# Editing a minibinder against a fibronectin type-III domain

The surface this binder covers is a stretch of β-strands and adjoining loops, where an aromatic side chain sits among small polar and charged ones. It belongs to a fibronectin type-III domain-containing protein from Caldanaerobacter subterraneus subsp. tengcongensis. Every structure here is computed, and every binding outcome is inferred from those structures rather than measured.

Target sequence: MTVPDEPVGFWVESIPGNDHTLLLTWSETKGAKYYEIYLVSDSTYKFIASTDKLEYYVTNLSPNTKYTFALIAVNELGPSNFVTASSTTDRGGHHHHHH

Starting binder, 73 residues: MYDTELKDKTPGVNENGEPVLIVRMVLRHGGLELPFAVEYSAKAPRAHARKIVAKKINEKRKELEALAKEAAQ

Modelled complex:
């Protein structure tokens, strides 16, 4: 038994009409019990969440901004290698309503 | 370490005139880059579209692994 394989099929998608959220998705990883998600910034990894699902919505992001995330799979023996993926949040609409 | 960057997602049409989305990506490993595109129906459920893209990434990862192995020999 070994640590999990590194995750595969990992990519990040913008959500049309939602300029503050990105959707992270990946494929099921052999050997994984759960996954950990990190925000990558200037060689710094900031923990975001753990999940046993194959998707995660990251919220409270800035519009029209590129974000890079790292993902690992984890089991009883420890973590896999990281994989990273990036995408840019939606710019959003120009039609702002002021009350 | 593998890195996947989404470069662009644009509308298009397929050979039958049906609306599609074209997702352009770059997969990186060991200093090698492999750009590619994935096309899926603009009307597909999001969960189905995500599986199509993930499957393509997995295929391109195997392609890049083979290129990296050849370069190391």
């Amino acid at each position: 038994m070994t640590v999990p394989d590194e995750p595969v099929g990992f990519w990040v998608e913008s959500i049309p009409g939602n300029d503050h959220t990105l959707l992270l998705t990946w494929s099921e990883t052999k050997g994984a019990k759960y996954y950990e998600i990190y925000l990558v910034s200037d060689s710094t990894y900031k923990f975001i969440a753990s999940t046993d699902k194959l998707e995660y919505y990251v919220t409270n992001l800035s519009p029209n901004t590129k974000y890079t995330f790292a993902l690992i799979a984890v089991n009883e023996l420890g973590p896999s290698n990281f994989v990273t993926a990036s995408s840019t949040t939606d710019r959003g609409g120009h039609h702002h309503h002021h009350h | 370490m593998y890195d996947t960057e989404l470069k662009d997602k644009t509308p298009g049409v397929n050979e039958n005139g049906e609306p599609v989305l074209i997702v352009r990506m770059v997969l990186r490993h060991g200093g090698l880059e492999l750009p590619f595109a994935v096309e899926y129906s603009a009307k597909a459920p999001r969960a189905h579209a995500r599986k199509i893209v993930a499957k393509k990434i997995n295929e391109k990862r195997k392609e890049l692994e083979a290129l990296a192995k050849e370069a190391a020999q």

At the start, the binder's first strand pairs with the target through backbone hydrogen bonds to T84 and S86. Binder M25, from the second strand, and V53 and I57, from the helix, gather around target W11. Each step applies a few swaps to the parent, meaning the best design so far, and is compared with it.

## Step 1: E5P + L6Q

The predicted grip of the E5P + L6Q variant on the target loosens sharply. In the parent, binder E5 forms a salt bridge with target K66, while binder L6 bonds through its backbone to target S86 and rests against S87. The variant cannot be placed reliably. Proline removes the charge and fits poorly in a β-strand, which makes it a suspect, though the loss of leucine may also count. The parent stays.

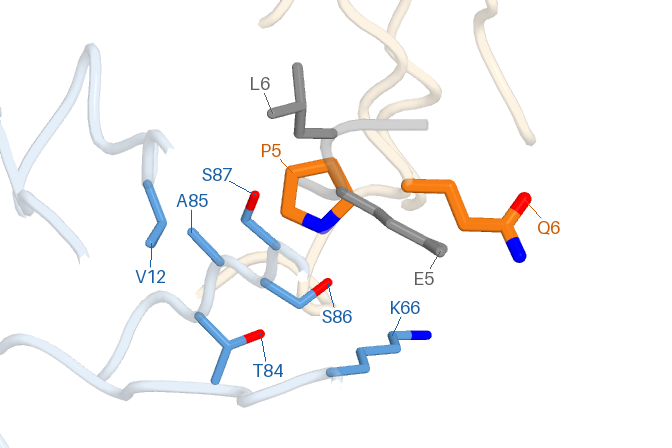
E5P + L6Q overlaid on the parent's pose, with old side chains gray, new ones orange, and target residues including K66, S86 and S87 blue. Dashes in these pictures mark polar contacts in a single prediction; some don't hold up in repeat predictions, and the text doesn't count them.

## Step 2: M1V + D3I + T4V

Swapping in M1V + D3I + T4V is predicted to leave a weaker binder. The parent's M1 lies across target F82, V83 and T84, its D3 hydrogen-bonds to T84, and its T4 pairs with the backbone of T84 and S86. The variant's position is uncertain. Valine and isoleucine suit strands, so the trouble may be the loss of polar groups beside the target's hydroxyls. None of these swaps is kept.

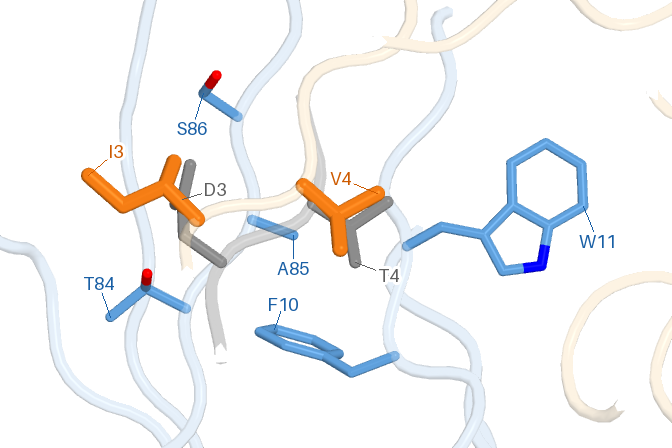
D3I and T4V beside target T84, A85 and S86.

## Step 3: M1E + R50I

Edited by M1E + R50I, the binder is expected to bind about as strongly as before. Binder E1 only grazes target F82 and T84. Binder I50 still meets target T25 but cannot keep arginine's salt bridge to E55. Binder R46 takes over that bridge and binder L6 gains contact with target W11, which may offset the losses. The parent is retained.

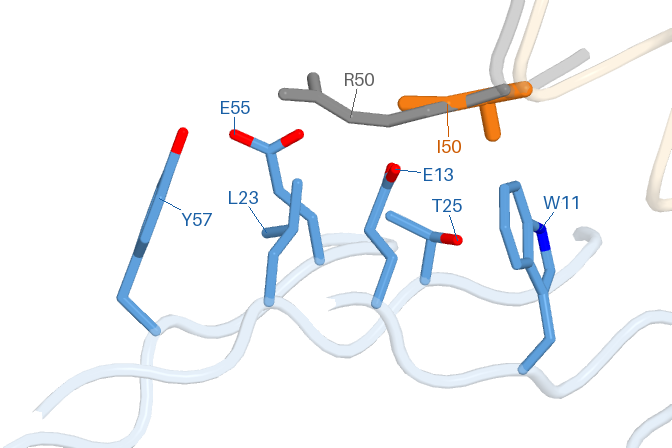
R50I near target L23, T25 and E55.

## Step 4: Y2W + E5Y

The modelled grip of Y2W + E5Y loosens. Binder W2 keeps the backbone bond to target T84 and adds a hydrogen bond to target E6. Binder Y5 lies against target K66 and S86, but a neutral ring cannot replace glutamate's salt bridge to the lysine. That lost charge pair is a plausible cause, and both swaps are dropped.

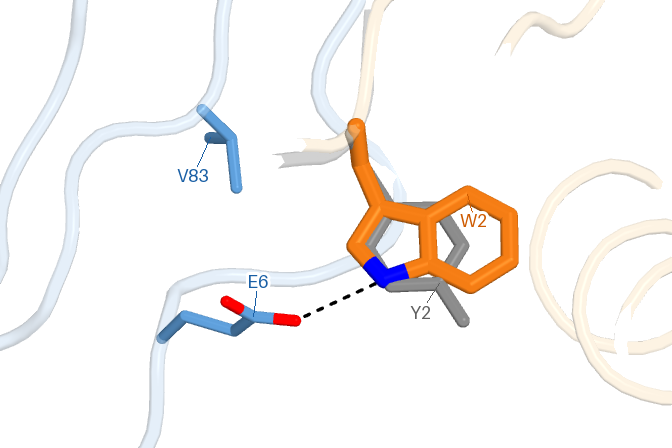
Y2W near target E6 and V83.

## Step 5: M1V + R50F + I57S

Swapping in M1V + R50F + I57S should leave a far weaker binder, by prediction. No dependable placement emerges. Besides shortening binder M1 and removing the bridge from binder R50 to target E55, this step replaces binder I57, which covers target G9 and W11, with a small polar serine. Since step 3 tolerates changes at positions 1 and 50, I suspect the serine, although the bulky phenylalanine could also be responsible. The parent stays.

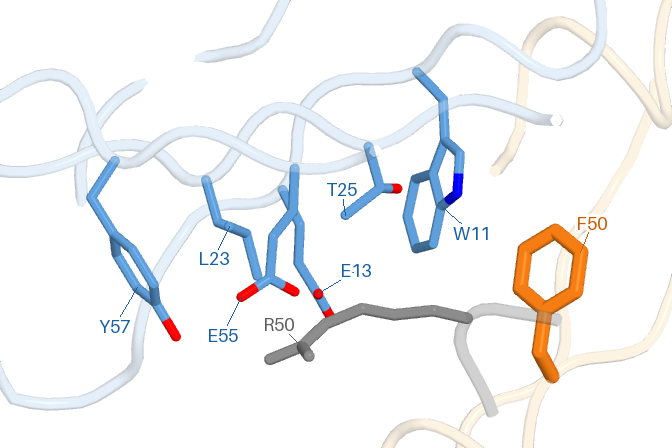
R50F overlaid on the parent's pose, near target W11, T25 and E55.

## Step 6: T4A + E5K + R46V

With T4A + E5K + R46V, the binder is predicted to bind much less strongly. Its position on the target is again unresolved. Binder K5 would put a positive charge beside target K66, where glutamate attracted it, and alanine at binder position 4 may weaken the pairing strand. Binder R46 only brushes target E13 in this parent. The swaps are discarded.

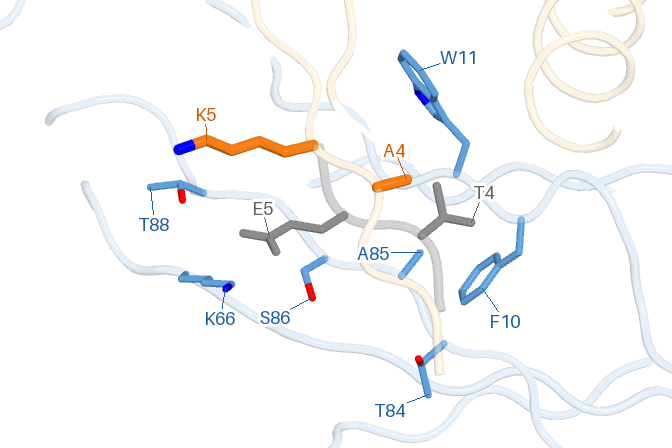
T4A and E5K near target K66, T84 and S86.

## Step 7: V53N + I57Y

The computed grip of V53N + I57Y loosens. Binder N53 still touches target W11, now with a polar amide in place of hydrocarbon. Binder Y57 meets target V8 and G9 but leaves the tryptophan that isoleucine covered. Binder V23, V38 and Y40 come into contact with W11, while binder L6 loses target S87 and binder R50 loses target T25. The rearranged packing apparently serves less well, so the parent stays.

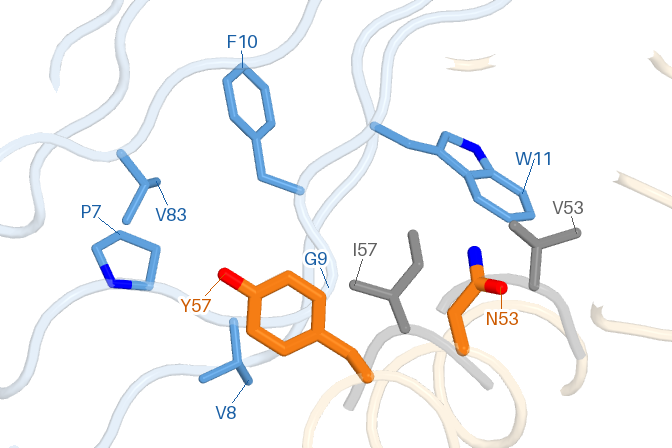
V53N and I57Y near target V8, G9 and W11.

## Step 8: Y2L + A47R

Swapping in Y2L + A47R is predicted to leave a stronger binder. Binder L2 makes the same backbone bond to target T84 as the tyrosine did, and binder position 47, in the helix, has no lasting contact with the target before or after. The contacts do not explain the gain. Both swaps go into the new parent.

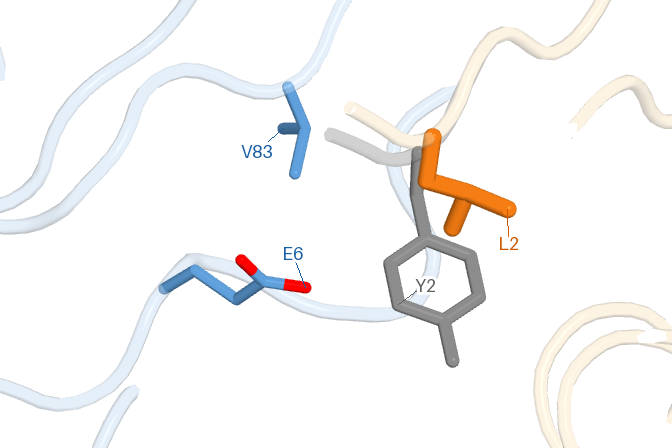
Y2L near target E6 and V83.

## Step 9: M25F + R50Q + I57L

Edited by M25F + R50Q + I57L, the binder is expected to bind more strongly. Binder F25 sets an aromatic ring against target W11 in place of flexible methionine, and binder L57 keeps covering target G9 and W11. Binder Q50 stays on target T25 but gives up the bridge to E55.

Nearby, binder L6 moves from target S87 to W11, binder T4 gains target A85, and binder A54 loses target G9. A better nonpolar fit around the tryptophan is a reasonable reading, though no single swap can take the credit. All three are carried forward.

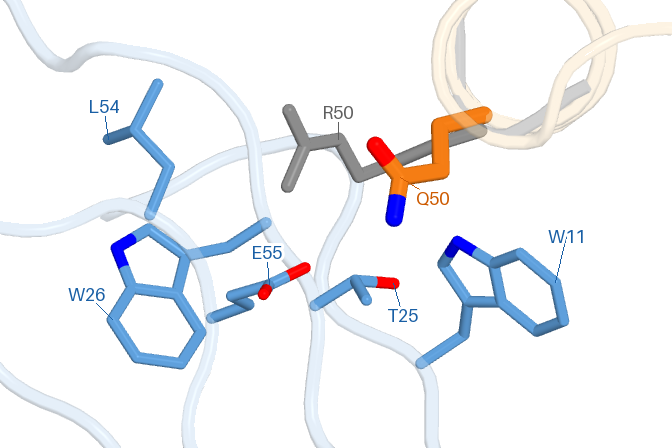
R50Q near target W11, T25, W26 and E55.

## Step 10: L2D + K9M + Q50L

The predicted grip of L2D + K9M + Q50L loosens greatly, and the variant has no trustworthy placement. Methionine cannot reproduce the salt bridge from binder K9 to target E13. Leucine removes the amide that binder Q50 holds against target T25, and aspartate adds charge where binder L2 pairs with target T84. Any of these could contribute, and none is kept.

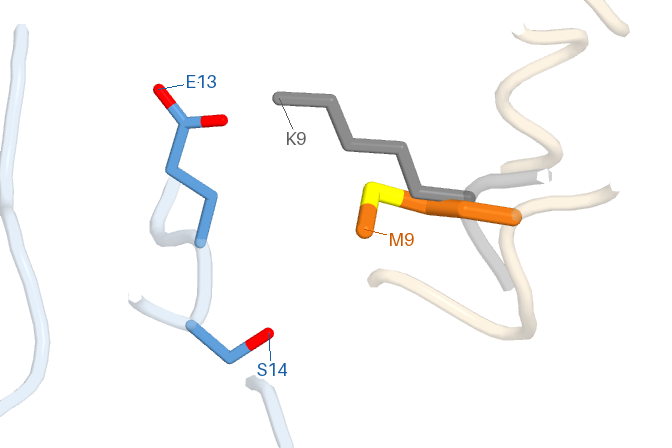
K9M overlaid on the parent's pose, near target E13 and S14.

## Step 11: F25I + R46I

Swapping in F25I + R46I is predicted to leave a much weaker binder. Binder I25 loses the contact that phenylalanine makes with target W11. Binder R46, which bridges to target E55 in this parent, becomes an isoleucine that only skims target L23. Shorter, branched side chains thus give up both aromatic packing and a charge pair. The parent stays.

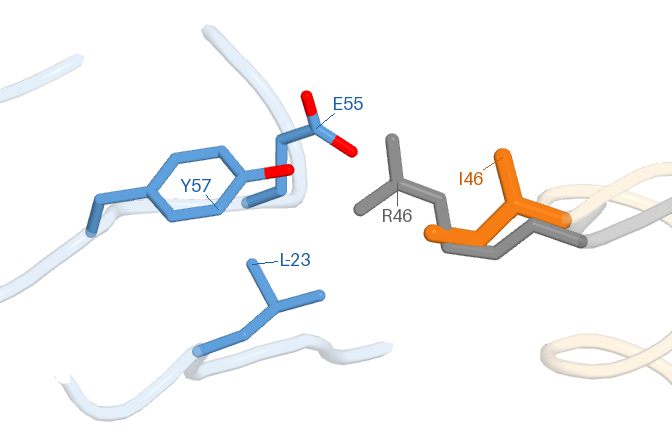
R46I near target L23, E55 and Y57.

## Step 12: D3N + V23R

With D3N + V23R, the binder is predicted to bind more strongly. Binder D3 hydrogen-bonds to target T84, whereas N3, whose amide can both donate and accept, bonds to T84 and S86. On the second strand, binder V23 makes no consistent contact, but the longer R23 reaches target E13 for a salt bridge.

Binder L2 adds a hydrogen bond to target T84, binder E5 meets target S86, and binder K9 bonds to the backbone of target S14, while binder T4 loses target A85. The richer polar network probably explains the gain. This variant becomes the parent.

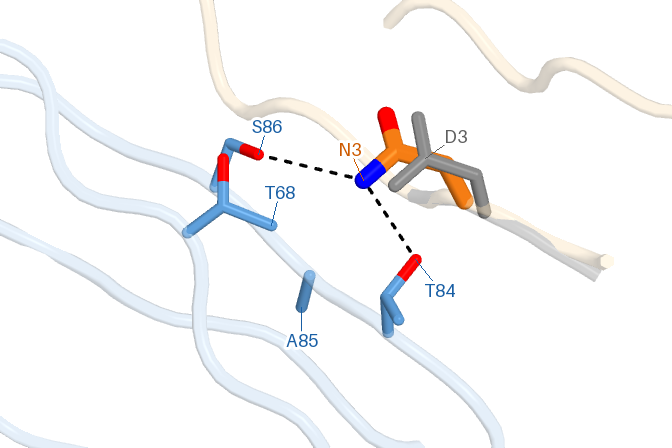
D3N beside target T68, T84 and S86.

## Step 13: L6H + L57I

The modelled grip of L6H + L57I neither tightens nor loosens appreciably. Binder H6 keeps the backbone bond to target S86 and the contact with W11, but loses leucine's contact with E13. Binder I57 holds target W11 and leaves G9. Binder K9 lets go of target E13 and S14, while binder R23, A54 and R61 gain contact with target W11, G9 and E6, respectively. The changes seem to balance, and the parent is retained.

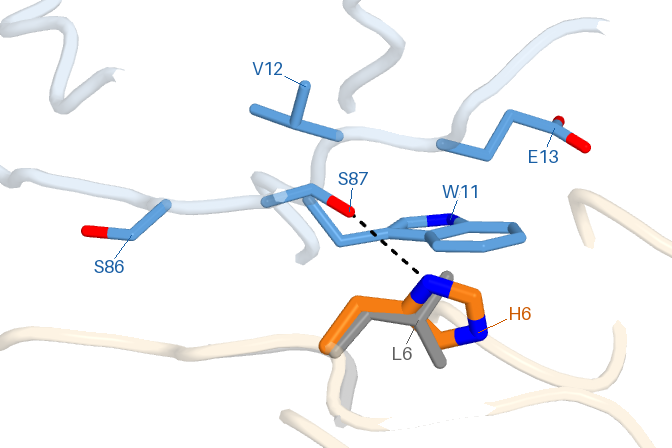
L6H near target W11, E13 and S86.

## Step 14: T4A + E5R

Swapping in T4A + E5R is expected to leave a far weaker binder, with no reliable position on the target. In the parent, binder T4 pairs with target T84 and S86, and binder E5 bridges to target K66. As in step 6, a positive charge would face that lysine. Repulsion is a likely factor, but T4A is present both times, so the effects cannot be separated. Neither swap is kept.

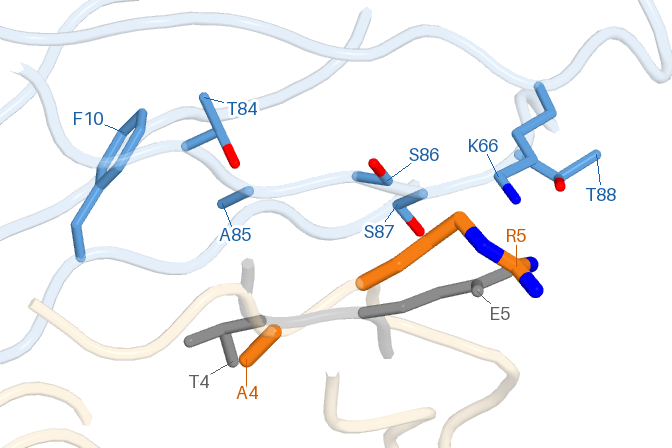
T4A + E5R overlaid on the parent's pose, near target K66, T84 and S86.

## Step 15: K9R + R46L

Edited by K9R + R46L, the binder is predicted to bind less strongly. Binder R9 keeps a hydrogen bond to target S14 and reaches P16 and D90, trading lysine's salt bridge with E13 for one with D90. Binder L46 rests on target L23 but forfeits the bridge to E55, and binder L6 loses target W11. The new contacts apparently do not repay the old, so the parent stays.

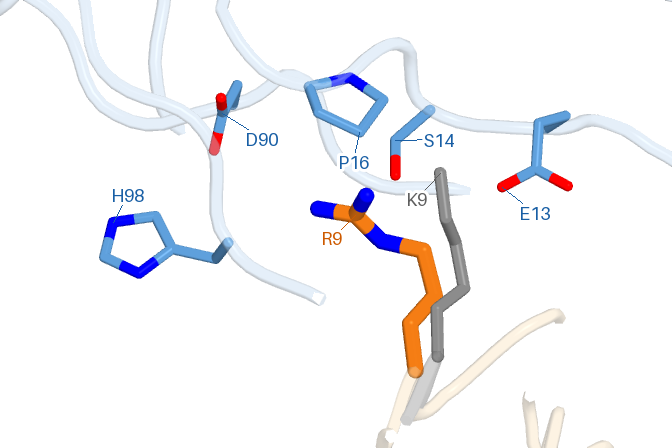
K9R near target E13, S14, P16 and D90.

## Step 16: T4N + Q50S

The computed grip of T4N + Q50S loosens drastically. In this parent, binder Q50 hydrogen-bonds to target W11, T25 and the backbone of G9, and lies against T25 and W26. Serine is probably too short to span that site. The binder shifts position, and neither its S50 nor its N4 keeps a stable contact, so the pairing of position 4 with target T84 and S86 goes too. Binder L6 also loses target W11, and binder K9 its bridge to target E13. Both swaps are dropped.

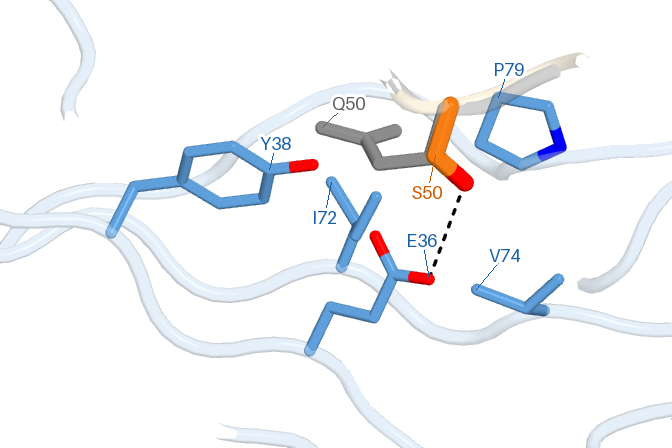
Q50S with the parent overlaid on the variant's pose, near target E36, Y38 and I72.

## The resulting design

The best design comes from step 12 and carries Y2L + D3N + V23R + M25F + A47R + R50Q + I57L. It is predicted to bind far more strongly than the starting binder, and its interface is modelled with confidence.

Final sequence: MLNTELKDKTPGVNENGEPVLIRRFVLRHGGLELPFAVEYSAKAPRRHAQKIVAKKLNEKRKELEALAKEAAQ

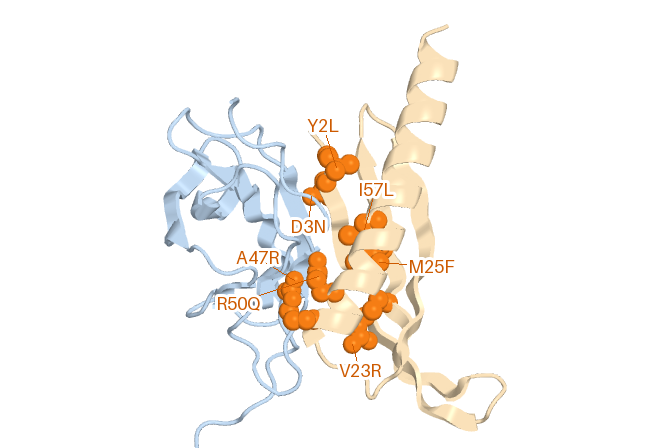
The whole final complex, with the target pale blue, the binder pale orange, and side chains that differ from the start as orange spheres.

## What this target wants

Because the swaps come in groups, these preferences are inferences. The predictions favor a binder strand paired with target T84 and S86 through the backbones of binder positions 2, 4 and 6, with asparagine at position 3 adding hydrogen bonds. Every variant that replaces binder T4 or E5 fares worse, so keep the threonine and keep an acid facing target K66. Avoid proline or positive charge at position 5. Binder R28 also lies near that lysine, a possible repulsion that remains untested.

Around target W11, the predictions favor nonpolar cover from binder F25, V53 and L57, with L6 alongside. Histidine at 6 with isoleucine at 57 is tolerated. Variants with isoleucine at 25, asparagine at 53, or serine or tyrosine at 57 all lose ground.

Beside that core, the favored side chains are long and polar: binder K9 and R23 for target E13, R46 for target E55, and Q50 for target G9, W11 and T25. Position 50 accepts isoleucine in the starting context, but every variant with a nonpolar residue at 46, and both that replace the glutamine at 50, are predicted to bind more weakly.